# Swapping side chains on a nanobody against a DUF7455 domain

The surface covered by the starting nanobody ran from a charged loop, across strands with exposed hydrophobic side chains, to the flank of a helix. It belonged to a DUF7455 domain-containing protein from Actinomycetes.

Target sequence: MNSTLTPPPETVAPPAADERCDRCNAAGKLRITLVSGSELVFCGHHANKYAEDLVKITERFATEPDFSWRGADLMAN

Starting nanobody: QVQLQESGGGLVQPGGSLRLSCAASGFTGDLFVSSWVRQAPGEGREWVSSINAITGRIYYDDSVKGRFTIARDNVKNTLYLLMDSLKSDDTAVYYCTTVPDYGGDSIGPEVWGQGTQVTVSS

Here is the predicted structure of the unmutated complex.
């Protein structure tokens, strides 16, 4: 049994292979949709660095399969 | 604290043009991503366009591509939406939003303006 709840499976795709972090241009690992409908893409570093801020503004998200986003844990609690 | 103030809305005939402005004040950081969002009476909100101040990337909803232009004046900290070839379907309250950047250590929350009314009617 999984001990940590994950958010529902994303209704959007993970970042494409050529999509870059909106903060630093590294390869994207997380795509989020804001309440406004805008999208942001983050690398693993910035996705986790900003996790507490991002969970407050994220409506939907998708991660690469191998990336564990700290924000998913925050939203489950 | 951050405040956004839209202006430039009004009544215009179909095929007309308007320029919306969004002035930002009260910032202690920079803008990260800024957007225009609109809402017609009795409808949900609809994202229109975004600009990323860090990467320079610009995005448009398909319904406005080729007709609307988002731009930012970095000196005045002002966001613009240049609207051409307006149609009745563009009638809505237009809001600007921004996700602030606080020295690279934190971001947000997303800030909204009060809105400006755009009415396209013959």
């Amino acid at each position: 049994m999984n001990s940590t709840l994950t958010p529902p499976p994303e209704t959007v795709a993970p970042p494409a292979a050529d999509e870059r972090c909106d903060r630093c241009n590294a390869a994207g690992k997380l795509r989020i949709t804001l309440v406004s409908g805008s999208e942001l893409v983050f690398c693993g570093h910035h996705a986790n660095k900003y996790a507490e801020d991002l969970v407050k503004i994220t409506e939907r998200f998708a991660t690469e399969p191998d990336f564990s986003w700290r924000g998913a844990d925050l939203m489950a609690n | 604290q951050v405040q956004l103030q839209e202006s430039g809305g009004g009544l215009v005939q179909p095929g007309g043009s308007l320029r919306l402005s969004c002035a930002a004040s009260g910032f202690t950081g920079d803008l990260f991503v800024s957007s225009w969002v609109r809402q017609a009476p009795g409808e949900g909100r609809e994202w229109v366009s975004s600009i990323n101040a860090i990467t320079g990337r610009i995005y448009y909803d398909d319904s406005v591509k080729g007709r609307f232009t988002i731009a930012r004046d970095n000196v005045k900290n002002t966001l613009y939406l240049l609207m051409d070839s307006l149609k009745s379907d563009d009638t809505a309250v237009y809001y600007c939003t921004t996700v602030p950047d606080y020295g690279g250590d934190s971001i947000g929350p997303e800030v909204w303006g009060q809105g400006t009314q755009v009415t396209v009617s013959s």

Numbering runs sequentially along each chain, without an antibody scheme. All structures and binding effects here were predicted, and none was measured. Each variant was built from, and compared with, the best design so far, the incumbent.

## S35T and T55N

The binder's S35, in CDR1, hydrogen-bonded to target S38, while T55 in CDR2 grazed target C21, D22 and N25. Predicted binding was unchanged, and neither swap was kept. T35 preserved the bond, presumably because threonine also carries a hydroxyl, and N55 stayed peripheral.

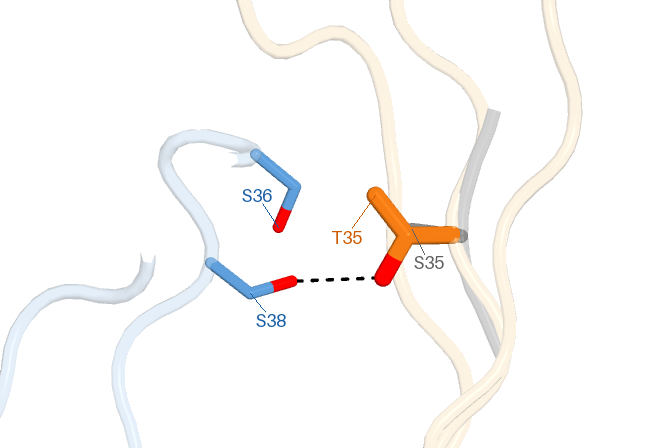
S35T, with the old side chain gray, the new one orange, and target S36 and S38 blue. These views use one predicted model apiece and draw its polar contacts as dashes; the description keeps to bonds found in a majority of the models.

## N52Y

In CDR2, N52 hydrogen-bonded to the backbone and side chain of target D22. Tyrosine left computed binding about level and was dropped. It lay against target D22 and E39 and bonded to the E39 backbone, apparently an even trade.

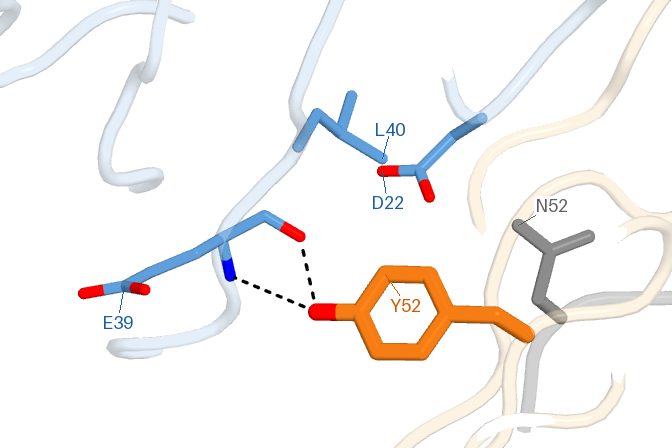
N52Y beside target D22, E39 and L40.

## N52H and P109R

Here N52, the partner of target D22, became histidine, and CDR3's P109, which skimmed target I57, became arginine. Predicted binding improved, making this the incumbent. H52 bonded to target D22 and nestled against it and L40, while R109 reached the target's K56 backbone and lay along I57. Binder I54 and I107 also gained contacts. Closer packing may have helped, though this variant could not apportion the credit.

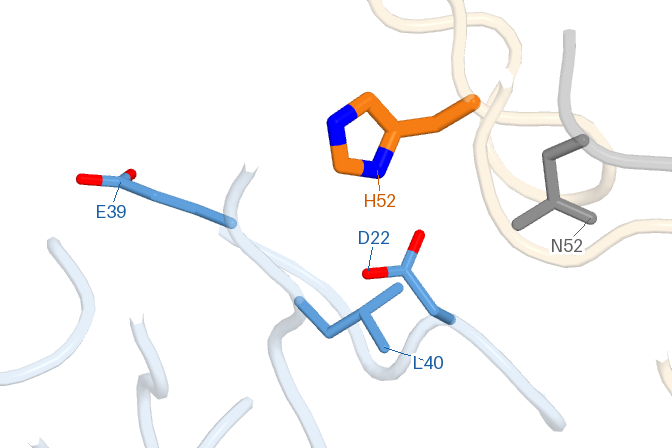
N52H with target D22, E39 and L40.

## G104E

The backbone of G104, in CDR3, hydrogen-bonded to target K49 and Y50. Glutamate was computed to be neutral, so glycine stayed. E104 found no lasting partner, but binder D105 gained a salt bridge to target K49, perhaps offsetting the lost bonds.

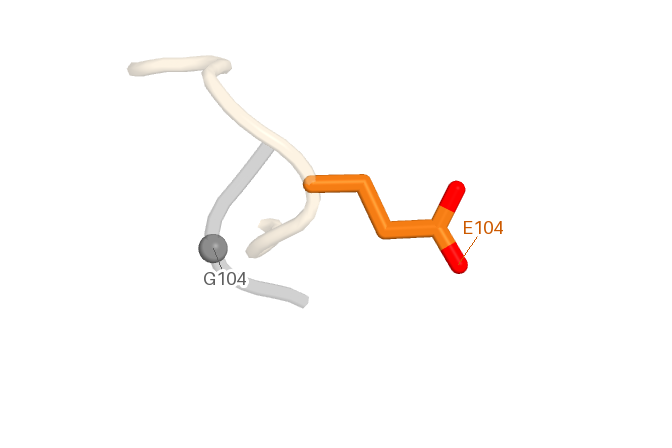
G104E, with the old binder laid onto the new pose.

## S50I and R57H

CDR2's S50 brushed target S38, and R57 formed a salt bridge with target D22. Together the swaps were predicted to impair binding severely and were discarded. No reliable placement of the binder emerged, leaving no contacts to interpret. Crowding by isoleucine and loss of arginine's charge were both plausible causes.

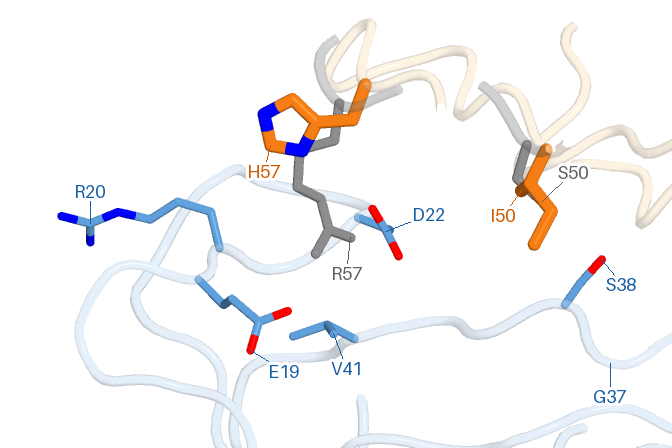
R57H and S50I near target E19, R20, D22 and S38.

## F32L and S106R

In CDR1, F32 rested on target D22 and R23, while CDR3's S106 scarcely reached target Y50 and D53. Computed binding went up, and both swaps were carried forward. L32 met target F42, and R106 formed a salt bridge with target D53, despite the target's positive K56 nearby. Binder D105 paired with target K49, while G104 lost its backbone bonds and I107 its contact with F42. The new charge pairs, leucine's fit, or both may have outweighed those losses.

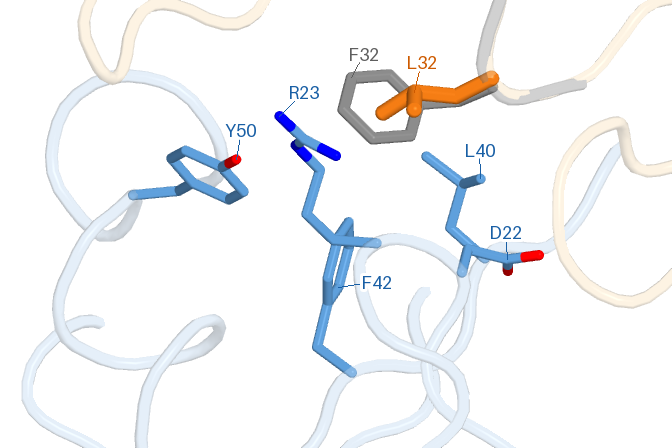
F32L among target D22, R23, L40, F42 and Y50.

## D101F and D105Y

These CDR3 aspartates formed salt bridges, D101 with target R23 and D105 with target K49. Aromatic replacements left predicted binding unchanged and were set aside. F101 leaned on target R23 and Y50, whereas Y105 made only glancing contact. Ring packing may have compensated for the missing charges.

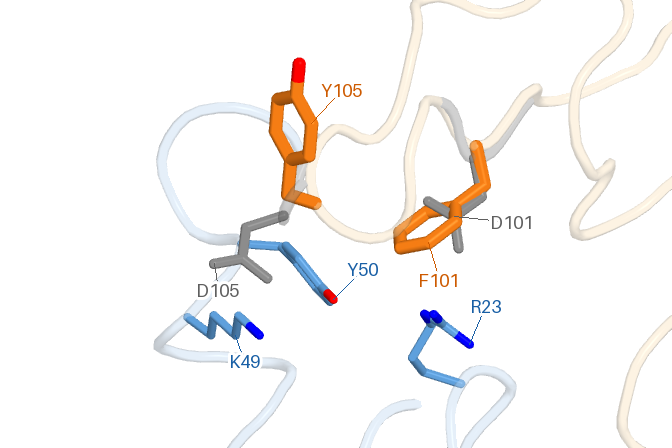
D101F and D105Y with target R23, K49 and Y50.

## H52N and R109P

Binder H52 bonded to and pressed against target D22, and R109 lay across target K56 and I57. Restoring both original residues reduced predicted binding, so the incumbent stood. N52 kept both kinds of contact with D22, while P109 only skimmed I57. Either swap could have been responsible.

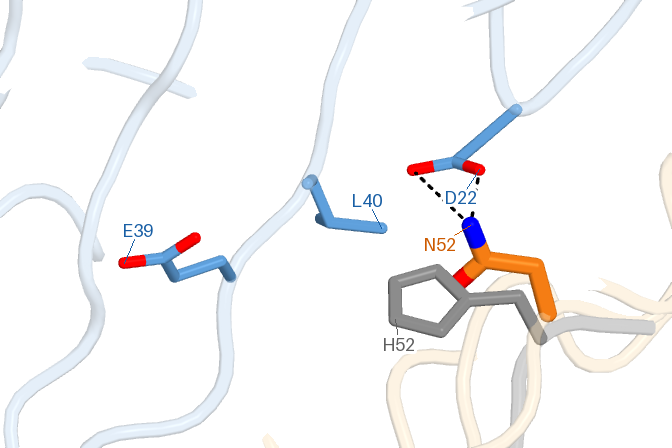
H52N beside target D22, E39 and L40.

## R106H and R109P

Along the target helix, binder R106 paired with D53 and binder R109 covered K56 and I57. Computed binding held steady with histidine and proline, and both arginines stayed. H106 hydrogen-bonded to D53 without a like charge beside K56, and P109 made little contact. R109's packing thus seemed dispensable, unless H106 masked its loss.

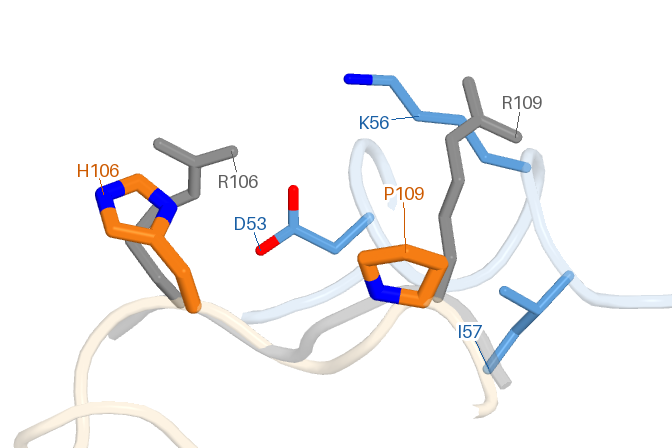
R106H and R109P facing target D53, K56 and I57.

## H52N

This time binder H52, bonded to and resting on target D22, was swapped alone. The change was computed to be strongly unfavorable, and histidine stayed. N52 still bonded to and touched D22, so the contacts did not explain the drop, or why it was milder alongside R109P. Perhaps the compact, polar ring fitted this spot better than an amide or a bulky tyrosine.

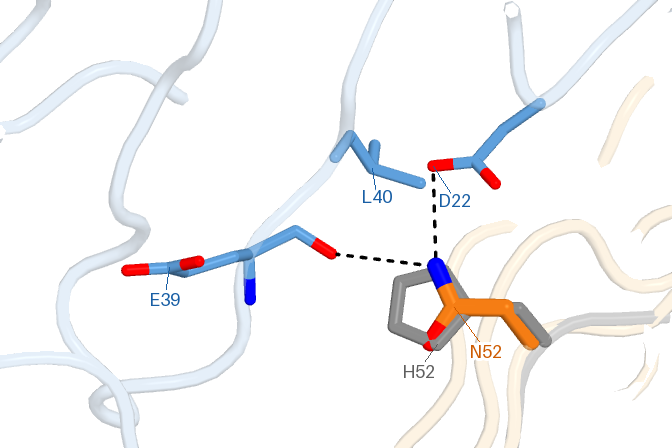
H52N with target D22, E39 and L40.

## L31F and I54G

L31 in CDR1 had no stable target contact, whereas I54 in CDR2 sat against target D22 and R23. Predicted binding hardly moved, and neither swap was adopted. F31 remained unengaged and G54 merely grazed D22, suggesting that isoleucine's packing contributed little.

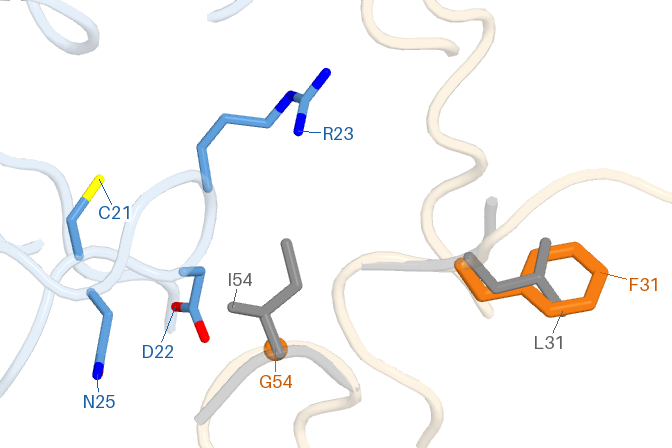
I54G and L31F, shown with target C21, D22, R23 and N25.

## I54Y

The same binder isoleucine, lying on target D22 and R23, next became tyrosine. Computed binding was unchanged, as was the incumbent. Y54 extended the contact to target C24, but this position appeared largely indifferent to size.

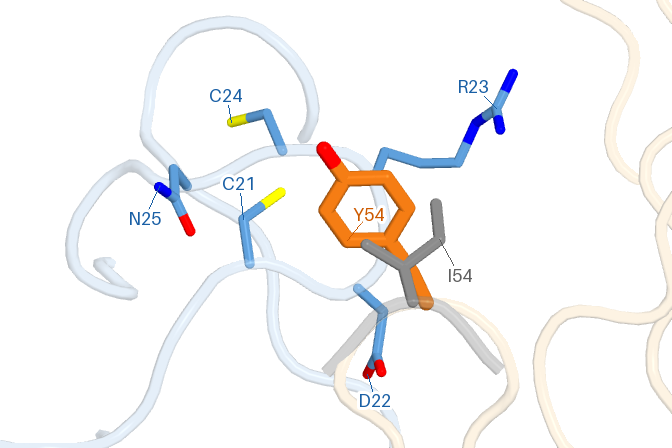
I54Y alongside target C21 through N25.

## G108F and R109Y

In CDR3, G108 lightly touched target I57, and R109 rested on target K56 and I57. The aromatic pair was expected to hurt binding and was rejected. F108 met target D53, Y109 only brushed I57, and binder Y59 bonded to target E19. Meanwhile binder L32 and D105 lost hold of target F42 and K49, respectively, suggesting that the added bulk shifted the interface.

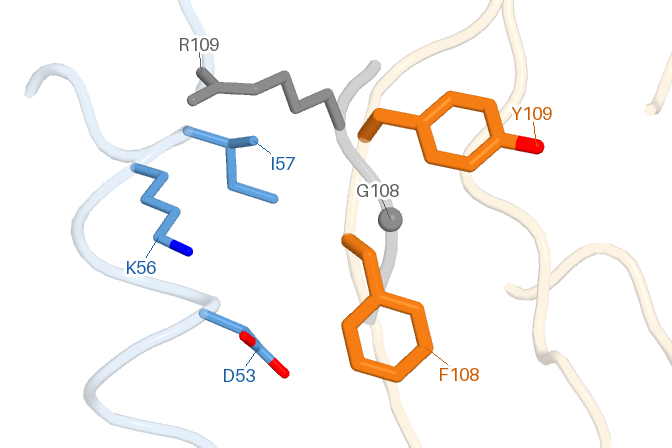
G108F and R109Y near target D53, K56 and I57.

## R106K and R109L

Binder R106 was paired with target D53, and R109 lay along target K56 and I57. Lysine and leucine made no appreciable difference to predicted binding and were not retained. K106 preserved the salt bridge, while L109 made only faint contact, again implying that R109's packing mattered little.

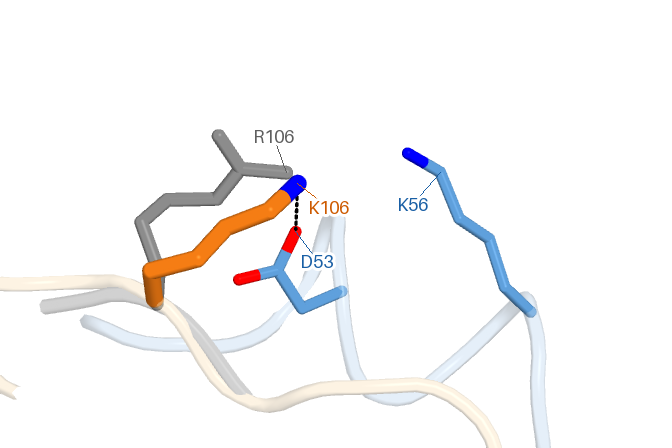
R106K with target D53 and K56.

## D101E

CDR3's D101, the salt-bridge partner of target R23, was lengthened by one methylene. The swap was predicted to improve binding and entered the incumbent. E101 kept the bridge, and binder G104 regained its backbone bonds to target K49 and Y50, although binder D105 and R109 lost some packing. The longer reach may have let CDR3 hold R23 while settling against the helix.

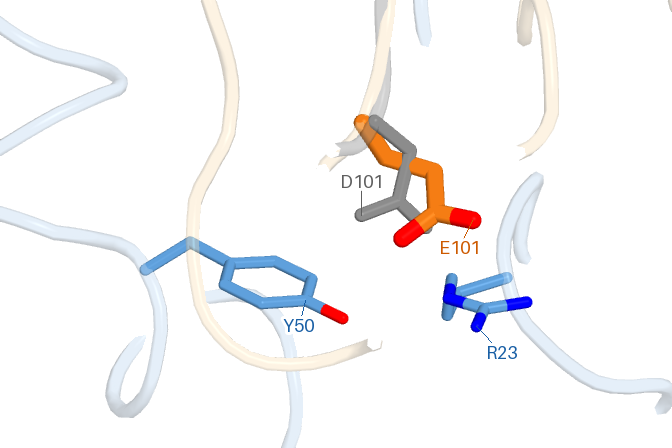
D101E beside target R23 and Y50.

## V33I and H52N

CDR1's V33 sat on target L40, and binder H52 held target D22. Computed binding went down sharply, and the variant was discarded. I33 still met L40 and N52 bonded to D22, but despite added packing elsewhere, binder I54, T55 and R57 lost contacts with target D22, R20 and D18, respectively. Given its effect alone, H52N was the likelier cause.

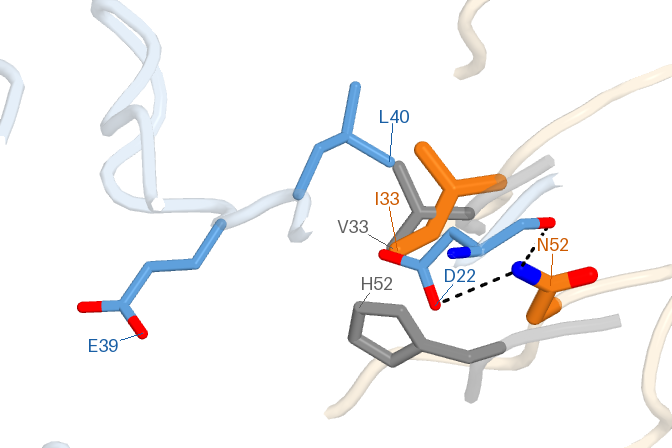
H52N and V33I with target D22, E39 and L40.

## The resulting design and what this target wants

The best design was the D101E variant, which also carried F32L, N52H, S106R and P109R. Its predicted binding was greatly improved over the start, and its interface was modelled with confidence.

Final nanobody: QVQLQESGGGLVQPGGSLRLSCAASGFTGDLLVSSWVRQAPGEGREWVSSIHAITGRIYYDDSVKGRFTIARDNVKNTLYLLMDSLKSDDTAVYYCTTVPEYGGDRIGREVWGQGTQVTVSS

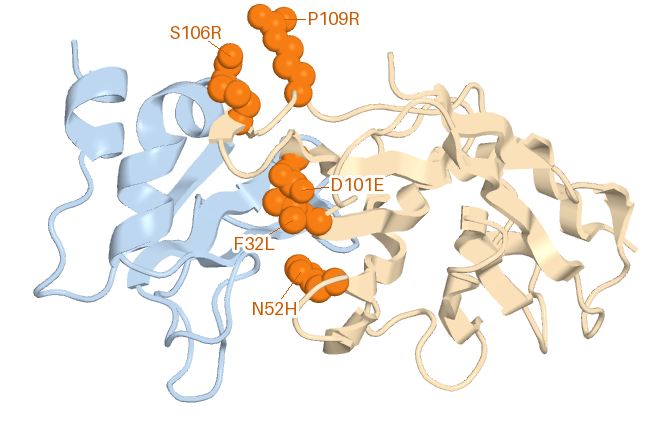
The final complex, with the target pale blue, the binder pale orange, and side chains that differ from the start as orange spheres.

The predictions most clearly favored histidine at binder position 52, against target D22, and preferred glutamate to aspartate at 101, opposite target R23. Leucine at 32, on target F42, and arginine at 106, by target D53, were favored as a pair. Lysine or histidine at 106 also engaged D53 and appeared acceptable.

Nonpolar binder residues covered the hydrophobic surface, with V33 and V99 on target L40 and I107 on target Y50 and L54. Binder S35 and E110 supplied hydrogen bonds to target S38 and S36. None of these was tested alone, while binder positions 54 and 109 tolerated quite different side chains.

The predictions argued against returning to asparagine at 52, combining S50I with R57H, or placing aromatic rings at both 108 and 109. They favored well-fitted polar and charged partners for the target's loop and helix over extra aromatic bulk.